# Mutating a nanobody against an actinomycete tetratricopeptide repeat protein

The target was a tetratricopeptide repeat protein from Actinomycetes, possibly a single domain of it: MMAEDLTRIYDRATFLFDNKEFVKAAELFAQLAQEEPDHLEVRMWLARAYYHSAQLGRAEEVLEAVVDRWPSEAYAHLLLARTLQRAGRADEGRQHLKIAEAMGLTE

The starting nanobody, numbered sequentially rather than by an antibody scheme, was: EVQLVESGGRLVRTGGSLRLSCAASGYGFSTSLFGWFRQAPGKEREVVAAIFPEEDVTWYADSVKGRFTISRDNAKNTVYLQMNSLKPEDTAVYYCARGRGPSGQFRYPESYDYWGQGTQVTVSS

Predicted starting complex, target first:
């Protein structure tokens, strides 16, 4: 029953995200992250929702935790660098851009 | 419902070029991860290219880097794979795949929820 409820919340959150309701999607992904704290996928959804809703400080906080816990997650490094760039702190993200590039991601 | 339909696979000569198309239906195209995979006879399915939804970031396998280009057209809900300088080793069935979100697991088929039927590319000497 609890797993079914989380599945429904996940489906609703991704539907909101796909319809560009990023603030609402972030609220649901934050709920999912609280219930399942070690799920990389949920944390990436949350970071993306914060990024697209211009909640850059929250996106940065989530992504810093992601790269610390999963240092080989190439996309998290890239998105962290982009988040810092949007926040006017591009220099702090240069190492993360280099890591993403070393893992094969290109712009 | 999400459906993916590949097209454009055919016989080409070594050194030739070919463009594959993947027509996607359903909502969420512009926010999805897409990958091109290939499977040669007797080999496992392998990722050749991926395109990420944020800023159209791309990734290429070393075996195709510099020769293949993945792209997307959000207006047509279509993903493309432009293949240049084709080699006999590129002979395979090519599959388009869609994932719900970007992850470090984009190189693995298990990270993709939807798959096309495949299109055959054959490169002759």
């Amino acid at each position: 029953m609890m797993a079914e409820d989380l599945t429904r919340i996940y489906d609703r959150a991704t539907f909101l995200f796909d319809n560009k309701e990023f603030v609402k999607a972030a609220e649901l992904f934050a709920q999912l992250a609280q219930e399942e704290p070690d799920h990389l996928e949920v944390r990436m959804w949350l970071a993306r929702a914060y990024y697209h809703s211009a909640q850059l400080g929250r996106a940065e906080e989530v992504l810093e935790a992601v790269v610390d816990r999963w240092p080989s997650e190439a996309y998290a490094h890239l998105l962290l660098a982009r988040t810092l760039q949007r926040a006017g702190r591009a220099d702090e993200g240069r190492q993360h851009l280099k890591i993403a590039e070393a893992m094969g991601l290109t712009e | 419902e999400v459906q993916l339909v590949e097209s454009g696979g055919r016989l080409v000569r070594t050194g030739g070029s070919l463009r594959l198309s993947c027509a996607a239906s359903g909502y969420g195209f512009s926010t999805s991860l897409f990958g091109w995979f290939r499977q040669a006879p007797g080999k496992e399915r392998e990722v050749v290219a991926a395109i990420f939804p944020e800023e159209d970031v791309t990734w290429y396998a070393d075996s195709v880097k510099g020769r293949f280009t993945i792209s997307r057209d959000n207006a047509k809900n279509t993903v493309y794979l432009q293949m240049n300088s084709l080699k006999p080793e590129d002979t395979a069935v090519y599959y388009c795949a869609r994932g719900r979100g970007p992850s470090g697991q984009f190189r693995y088929p298990e990270s993709y929820d939807y798959w096309g039927q495949g299109t055959q590319v054959t490169v002759s000497s």

All structures and binding outcomes here were computed, reflecting how good each interface was predicted to be, and none was tested by experiment.

1. The first design carried Phe52→His in CDR2, where the phenyl ring lay against target Tyr75 and Leu105. It underperformed the starting nanobody in silico, so that sequence remained the parent, the best design so far. The mutant could not be placed on the target with confidence. Histidine is smaller and more polar than phenylalanine, and probably made a poor partner for this largely hydrophobic patch.

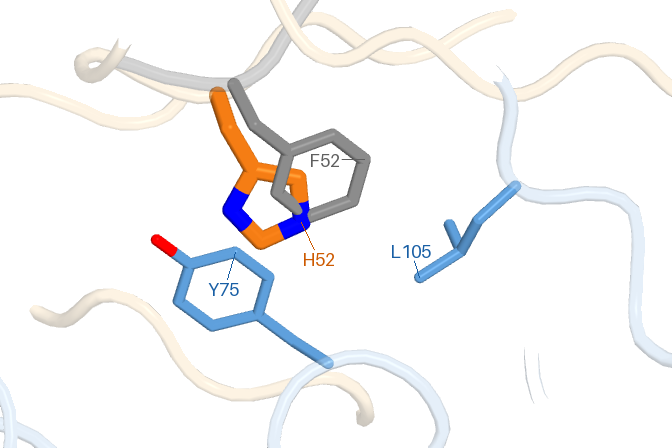
Phe52→His beside target Tyr75 and Leu105, with the old side chain in gray, the new one in orange and target residues in blue. The close-ups each come from a single predicted structure, whose polar contacts are dashed; the text counts only contacts that most of the models share.

2. Next came Phe52→His/Glu55→Asp/Gln105→Asn. Besides the ring at 52, this altered Glu55, which hydrogen-bonded to target Tyr51 and leaned on target Arg82, and Gln105, which had no lasting contact. Predicted affinity decreased sharply. Again no reliable binding mode emerged. The shorter aspartate may have fallen short of the glutamate's partners, but its effect could not be separated from that of Asn105.

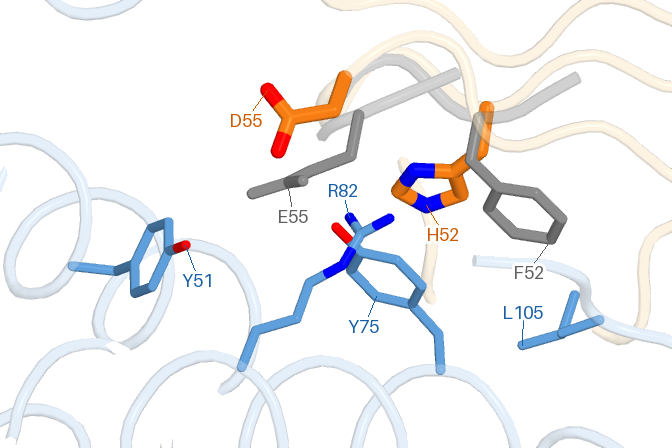
Glu55→Asp and Phe52→His with target Tyr51, Tyr75, Arg82 and Leu105.

3. Phe52→Arg/Trp59→Leu/Pro102→Ala replaced the same phenylalanine, a tryptophan covering target Gly104 and Leu105, and a CDR3 proline resting on target Arg48 and Tyr75. The modelled interaction got much weaker, and the complex was too uncertain to interpret. Putting a charge on a hydrophobic patch while trimming other packing side chains was a plausible cause, though no single mutation could be blamed.

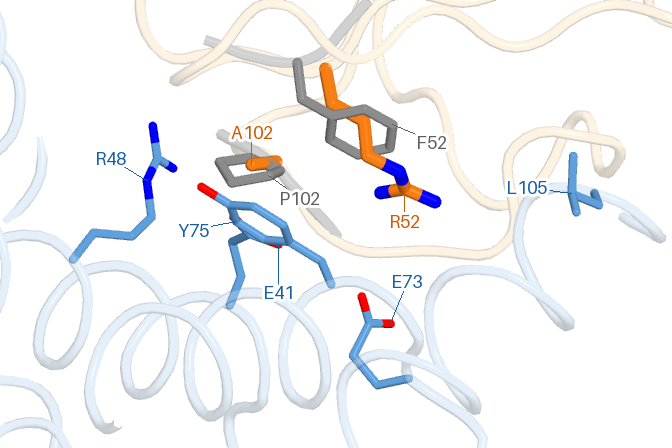
Pro102→Ala and Phe52→Arg with target Glu41, Arg48, Glu73, Tyr75 and Leu105.

4. Arg100→Asp reversed the charge of a CDR3 residue that formed a salt bridge with target Asp11 and lay along target Trp45. The mutation was predicted to be deleterious. The aspartate lost the salt bridge and only grazed the tryptophan. A short, negative side chain was probably ill suited to a site with acidic target residues nearby.

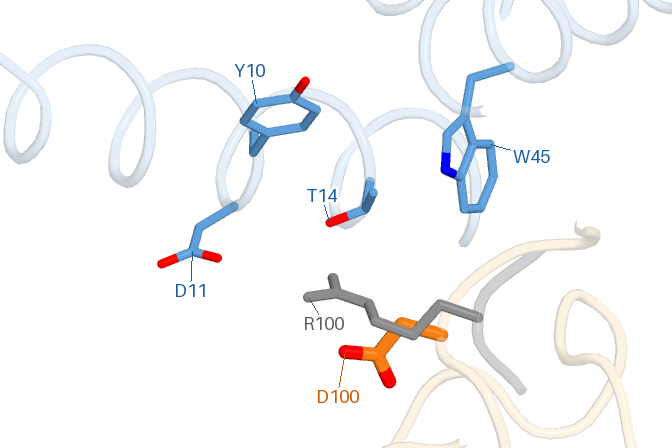
Arg100→Asp with target Tyr10, Asp11, Thr14 and Trp45.

5. Thr31→Phe/Pro102→Glu changed both CDR1 and CDR3. Thr31 touched target Phe17 and hydrogen-bonded to target Asp18 and, through its backbone, to target Arg48, while Pro102 sat on target Arg48 and Tyr75. The predicted effect was strongly negative. With no trustworthy placement, the reason was a matter of conjecture: phenylalanine may have been too bulky for the threonine's site, or losing the proline may have loosened CDR3.

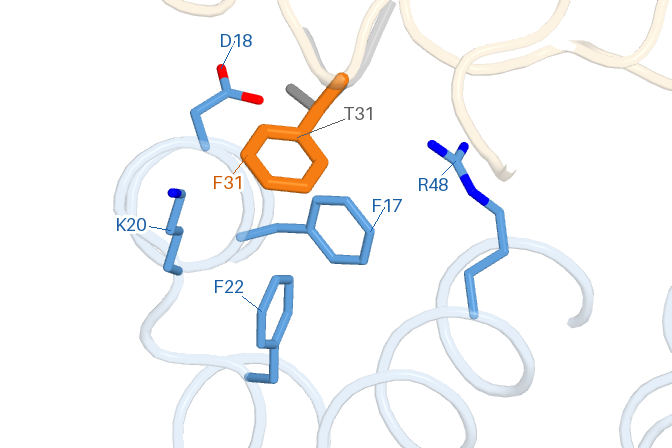
Thr31→Phe with target Phe17, Asp18, Lys20, Phe22 and Arg48.

6. Gly28→His/Trp59→Asn replaced a glycine that just brushed target Asp18 and the tryptophan over target Gly104 and Leu105. Predicted affinity decreased. His28 lay against target Asp18 and hydrogen-bonded to it. Asn59 stayed on target Gly104 and bonded to its backbone, but no longer reached target Leu105. The loss of the broad indole surface may have outweighed the new polar contacts, although neither mutation was tried alone.

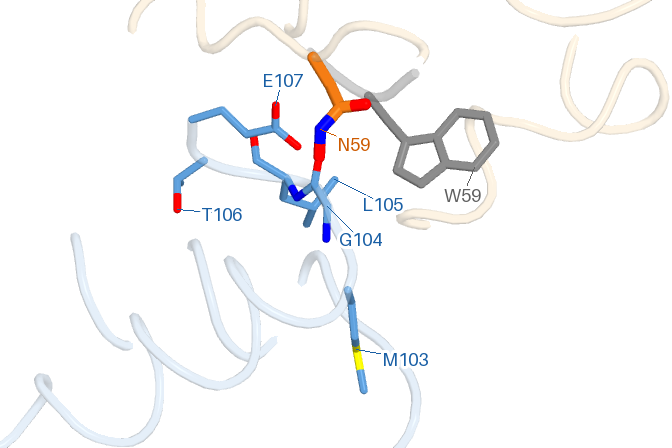
Trp59→Asn beside the target stretch from Met103 to Glu107.

7. Gly28→Leu altered only that glycine, with its marginal contact to target Asp18. This design outperformed the parent in silico and took its place. Leu28 settled against target Thr14 and Asp18, and its backbone hydrogen-bonded to the aspartate. Binder Tyr27 gained a hydrogen bond to target Thr14, the backbone of binder Glu54 gained one to target Tyr75, and binder Pro102 exchanged target Tyr75 for Met44. The leucine probably filled unused space along the target helix and helped seat CDR1.

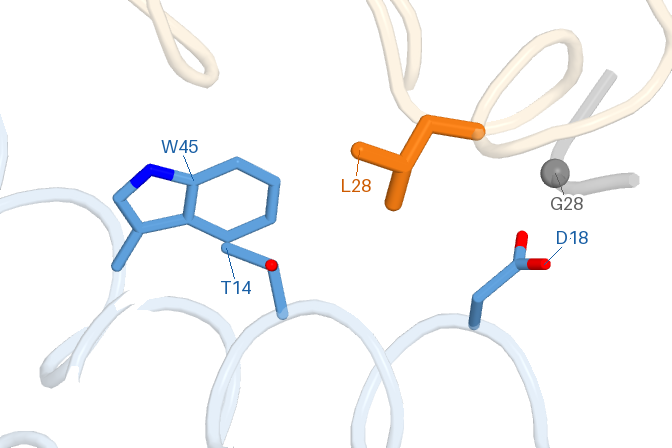
Gly28→Leu with target Thr14, Asp18 and Trp45.

8. Ser30→Arg/Phe52→Tyr/Asp56→Gly was built on the Leu28 parent, in which Ser30 and Asp56 had no consistent partners and Phe52 met target Tyr75 and Leu105. The modelled interaction got weaker. Arg30 formed a salt bridge with target Asp18 and bonded to its backbone, Tyr52 kept the ring contacts, and Gly56 skimmed target Thr106 and Glu107. However, binder Tyr27 lost its hydrogen bond to target Thr14 and its packing against target Asp18, and binder Leu28 lost its backbone bond. The new salt bridge apparently did not make up for a disturbed CDR1.

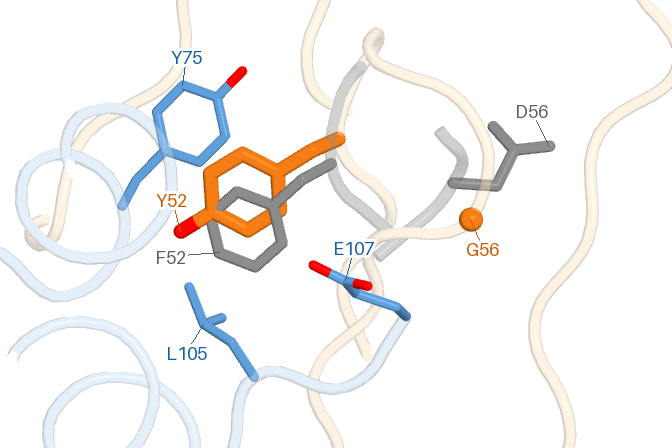
Phe52→Tyr and Asp56→Gly with target Tyr75, Leu105 and Glu107.

9. Ser30→Arg/Phe52→Tyr changed the same unengaged serine and the ring on target Tyr75 and Leu105, leaving binder Asp56 in place. The predicted effect was negative. Arg30 bonded to the backbone of target Asp18 and Tyr52 retained the phenylalanine's partners, but binder Tyr27 suffered the same losses as before, and binder Glu54 lost its backbone bond to target Tyr75. The glycine at 56 was therefore not needed for a decline.

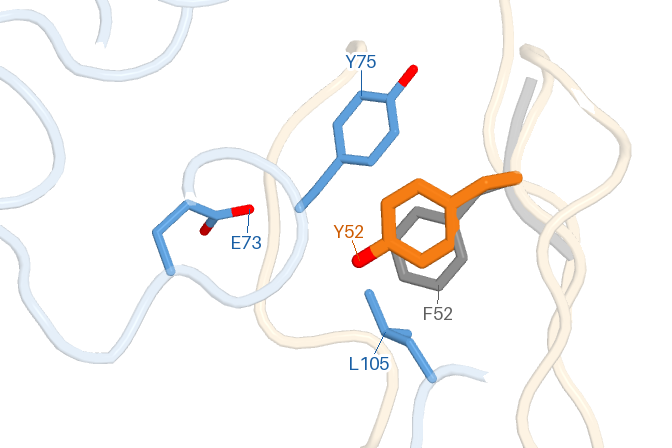
Phe52→Tyr with target Glu73, Tyr75 and Leu105.

10. Thr31→Asn/Glu110→Ser followed. In this parent, Thr31 touched target Phe17 and made a backbone hydrogen bond to target Arg48, whereas Glu110 had no persistent contact. Predicted affinity increased, and both mutations were carried forward. Asn31 stayed against target Phe17 and hydrogen-bonded to target Asp18, giving up the bond to the arginine. Ser110 remained unengaged. The amide's pairing with the aspartate was the most visible explanation, but removing a negative charge may also have helped against this acidic target.

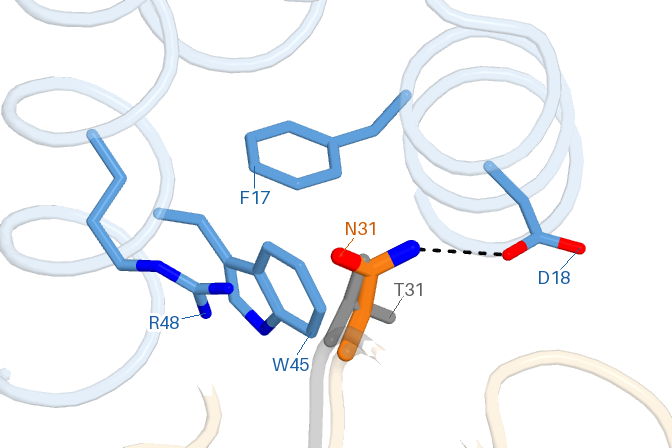
Thr31→Asn with target Phe17, Asp18, Trp45 and Arg48.

11. Phe52→Tyr was then made alone on the new parent, adding a hydroxyl to the ring that contacted target Tyr75 and Leu105. It underperformed in silico. Tyr52 kept both neighbours, but contacts shifted elsewhere. Binder Ser103 picked up target Glu41 and Met44, and binder Thr58 gained a backbone bond to target Thr106. Meanwhile binder Tyr27 stopped packing against target Thr14, and hydrogen bonds vanished from binder Trp59 to target Met103 and from binder Gly104 to target Glu73. Accommodating the hydroxyl may have nudged the whole nanobody, which could also account for designs 8 and 9.

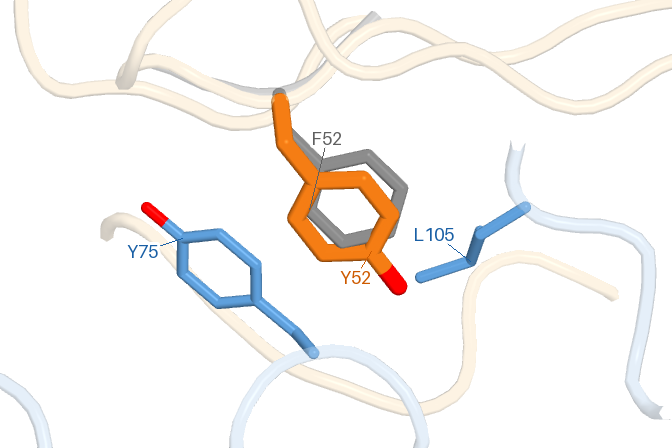
Phe52→Tyr with target Tyr75 and Leu105.

12. Leu28→Gly/Phe34→Tyr/Gln105→Asn removed the leucine lying on target Thr14 and Asp18. Phe34 had no regular partner, and Gln105 only brushed target Glu73. The combination was predicted to be deleterious. Gly28 scarcely reached target Asp18, and neither Tyr34 nor Asn105 engaged the target. Binder Tyr27 lost its hold on target Thr14, and binder Trp59 its bond to target Met103. This roughly mirrored design 7, making the missing leucine the likeliest cause.

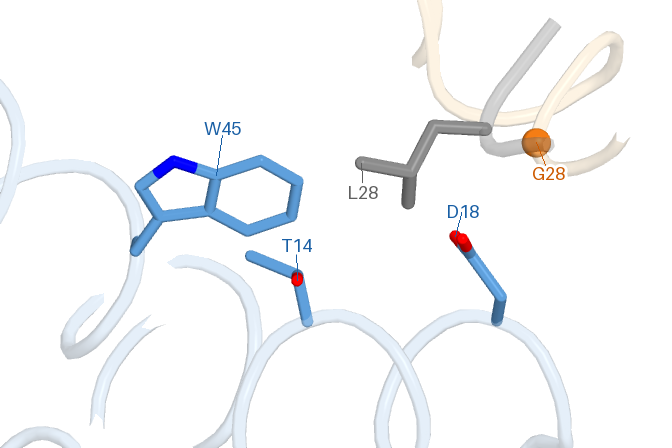
Leu28→Gly with target Thr14, Asp18 and Trp45.

13. Leu28→Gly/Phe52→Tyr/Asp56→Gly combined that reversion with changes to the ring on target Tyr75 and Leu105 and to an aspartate now lightly touching target Thr106. Predicted affinity decreased steeply. Gly28 made only glancing contact with target Asp18, as did Gly56 with target Thr106 and Glu107, while Tyr52 kept its packing. Binder Tyr27 and Trp59 lost the same contacts as in design 12, although backbone bonds formed to target Arg82 and Thr106. The penalties at positions 28 and 52 probably added together.

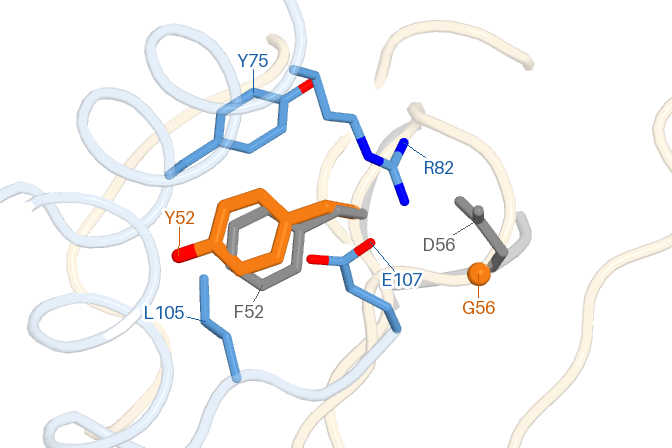
Phe52→Tyr and Asp56→Gly with target Tyr75, Arg82, Leu105 and Glu107.

14. Gly104→Arg put a long, basic side chain on a CDR3 residue whose backbone hydrogen-bonded to target Glu73. The modelled interaction became far weaker. Arg104 preserved that bond and lay against target Trp70 and Glu73, without forming a salt bridge. Binder Tyr27 lost its packing against target Thr14 and Asp18, and binder Pro102 came off target Arg48. The loop may have needed glycine's small size or backbone freedom to sit without displacing the rest of the interface.

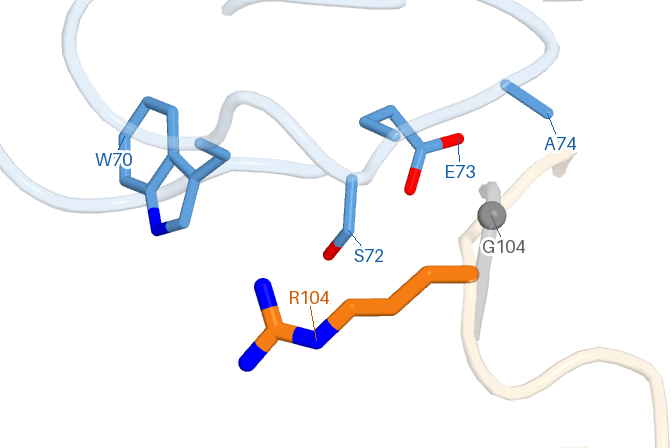
Binder Gly104→Arg with target Trp70, Ser72, Glu73 and Ala74.

15. Leu28→Tyr/Gly104→Tyr replaced the leucine on target Thr14 and Asp18 and the glycine bonded to target Glu73. In silico, the design underperformed the parent by a wide margin. Tyr104 reached target Met44 and Tyr75 and hydrogen-bonded to target Arg48, but the backbone bond was gone. Tyr28 found no stable contact, and binder Tyr27 lost target Thr14 and Asp18, the latter now pairing with binder Arg100. Either ring may have been too large, and the result agreed with design 14 in suggesting that bulk at binder position 104 was costly.

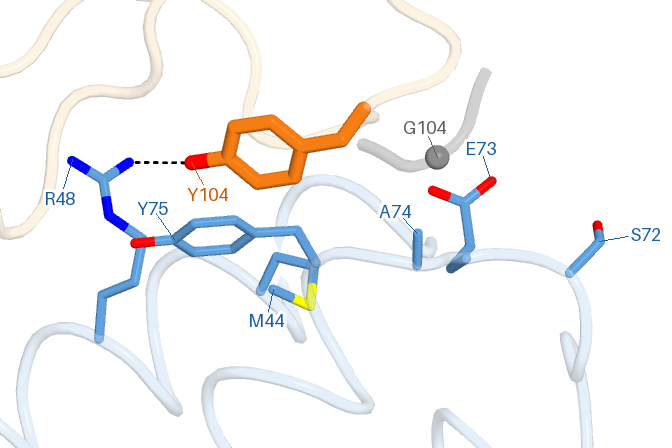
Binder Gly104→Tyr with target Met44, Arg48, Glu73 and Tyr75.

16. Ser30→Arg/Asp56→Gly/Gly99→Ala changed residues with little part in the interface: Ser30 grazed target Asp18, Asp56 grazed target Thr106, and Gly99 had no lasting contact. The predicted effect was positive, and this design became the parent. Arg30 hydrogen-bonded to the backbone of target Asp18, despite the like charge of target Lys20 nearby. Gly56 skimmed target Thr106 and Glu107, and Ala99 stayed unengaged. Binder Glu54 gained target Leu79 while losing its bond to target His52, and binder Glu55 and Thr58 gained backbone bonds to target Arg82 and Thr106, respectively. Gly56 may have relaxed CDR2 or eased repulsion from target Glu107, and Ala99 may have steadied CDR3, but no mutation was isolated. Arg30 and Gly56 had previously appeared only alongside Tyr52, which may have masked any benefit.

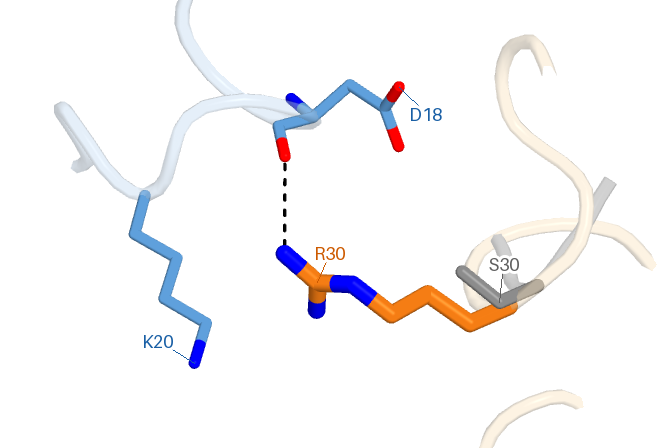
Ser30→Arg with target Asp18 and Lys20.

Design 16 was the best overall and far outperformed the starting nanobody in silico. It carried Gly28→Leu/Ser30→Arg/Thr31→Asn/Asp56→Gly/Gly99→Ala/Glu110→Ser, giving the sequence: EVQLVESGGRLVRTGGSLRLSCAASGYLFRNSLFGWFRQAPGKEREVVAAIFPEEGVTWYADSVKGRFTISRDNAKNTVYLQMNSLKPEDTAVYYCARARGPSGQFRYPSSYDYWGQGTQVTVSS

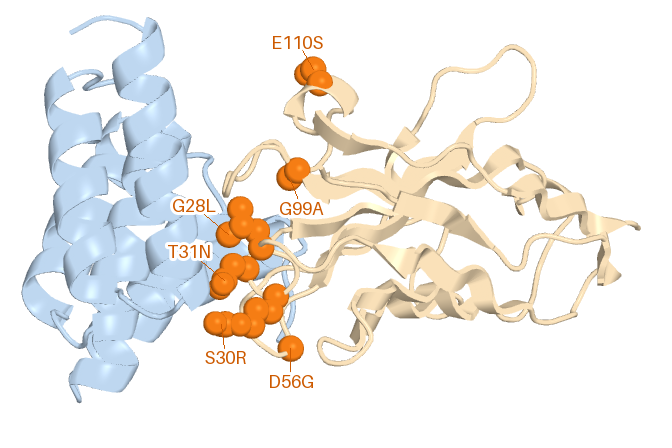
The final complex, with the target in pale blue, the binder in pale orange and side chains that differ from the start as orange spheres.

Taken together, the predictions favored a binder with CDR1 seated closely on target Thr14, Phe15, Phe17 and Asp18. Binder Tyr27 and an aliphatic Leu28 provided packing there, with hydrogen-bond donors at 30 and 31 addressing the aspartate. Only the leucine was predicted to be beneficial in isolation.

In CDR2, the models favored large hydrophobic rings, with binder Phe52 on target Tyr75 and Leu105 and binder Trp59 over target Gly104 and Leu105. Binder Glu54 paired with target Arg48, binder Val57 met target Leu78, and binder Thr58 hydrogen-bonded to target Thr106, though these three were never varied. In CDR3, the preference was for a basic residue at 100 near the target's acids (Asp11 at first, Glu41 in the end) and glycine at 104 beside target Glu73. Proline at 102, finally resting on target Met44, Trp45 and Tyr75, also seemed worth keeping.

The predictions argued against added polarity at binder position 52, even a single hydroxyl, as well as an acid at 100, bulk at 104 and, less certainly, smaller residues at 59 or aromatic ones at 28 and 31. New contacts at a mutated site were a poor guide on their own, since predicted affinity often fell when they came with a looser hold on the target helix by binder Tyr27.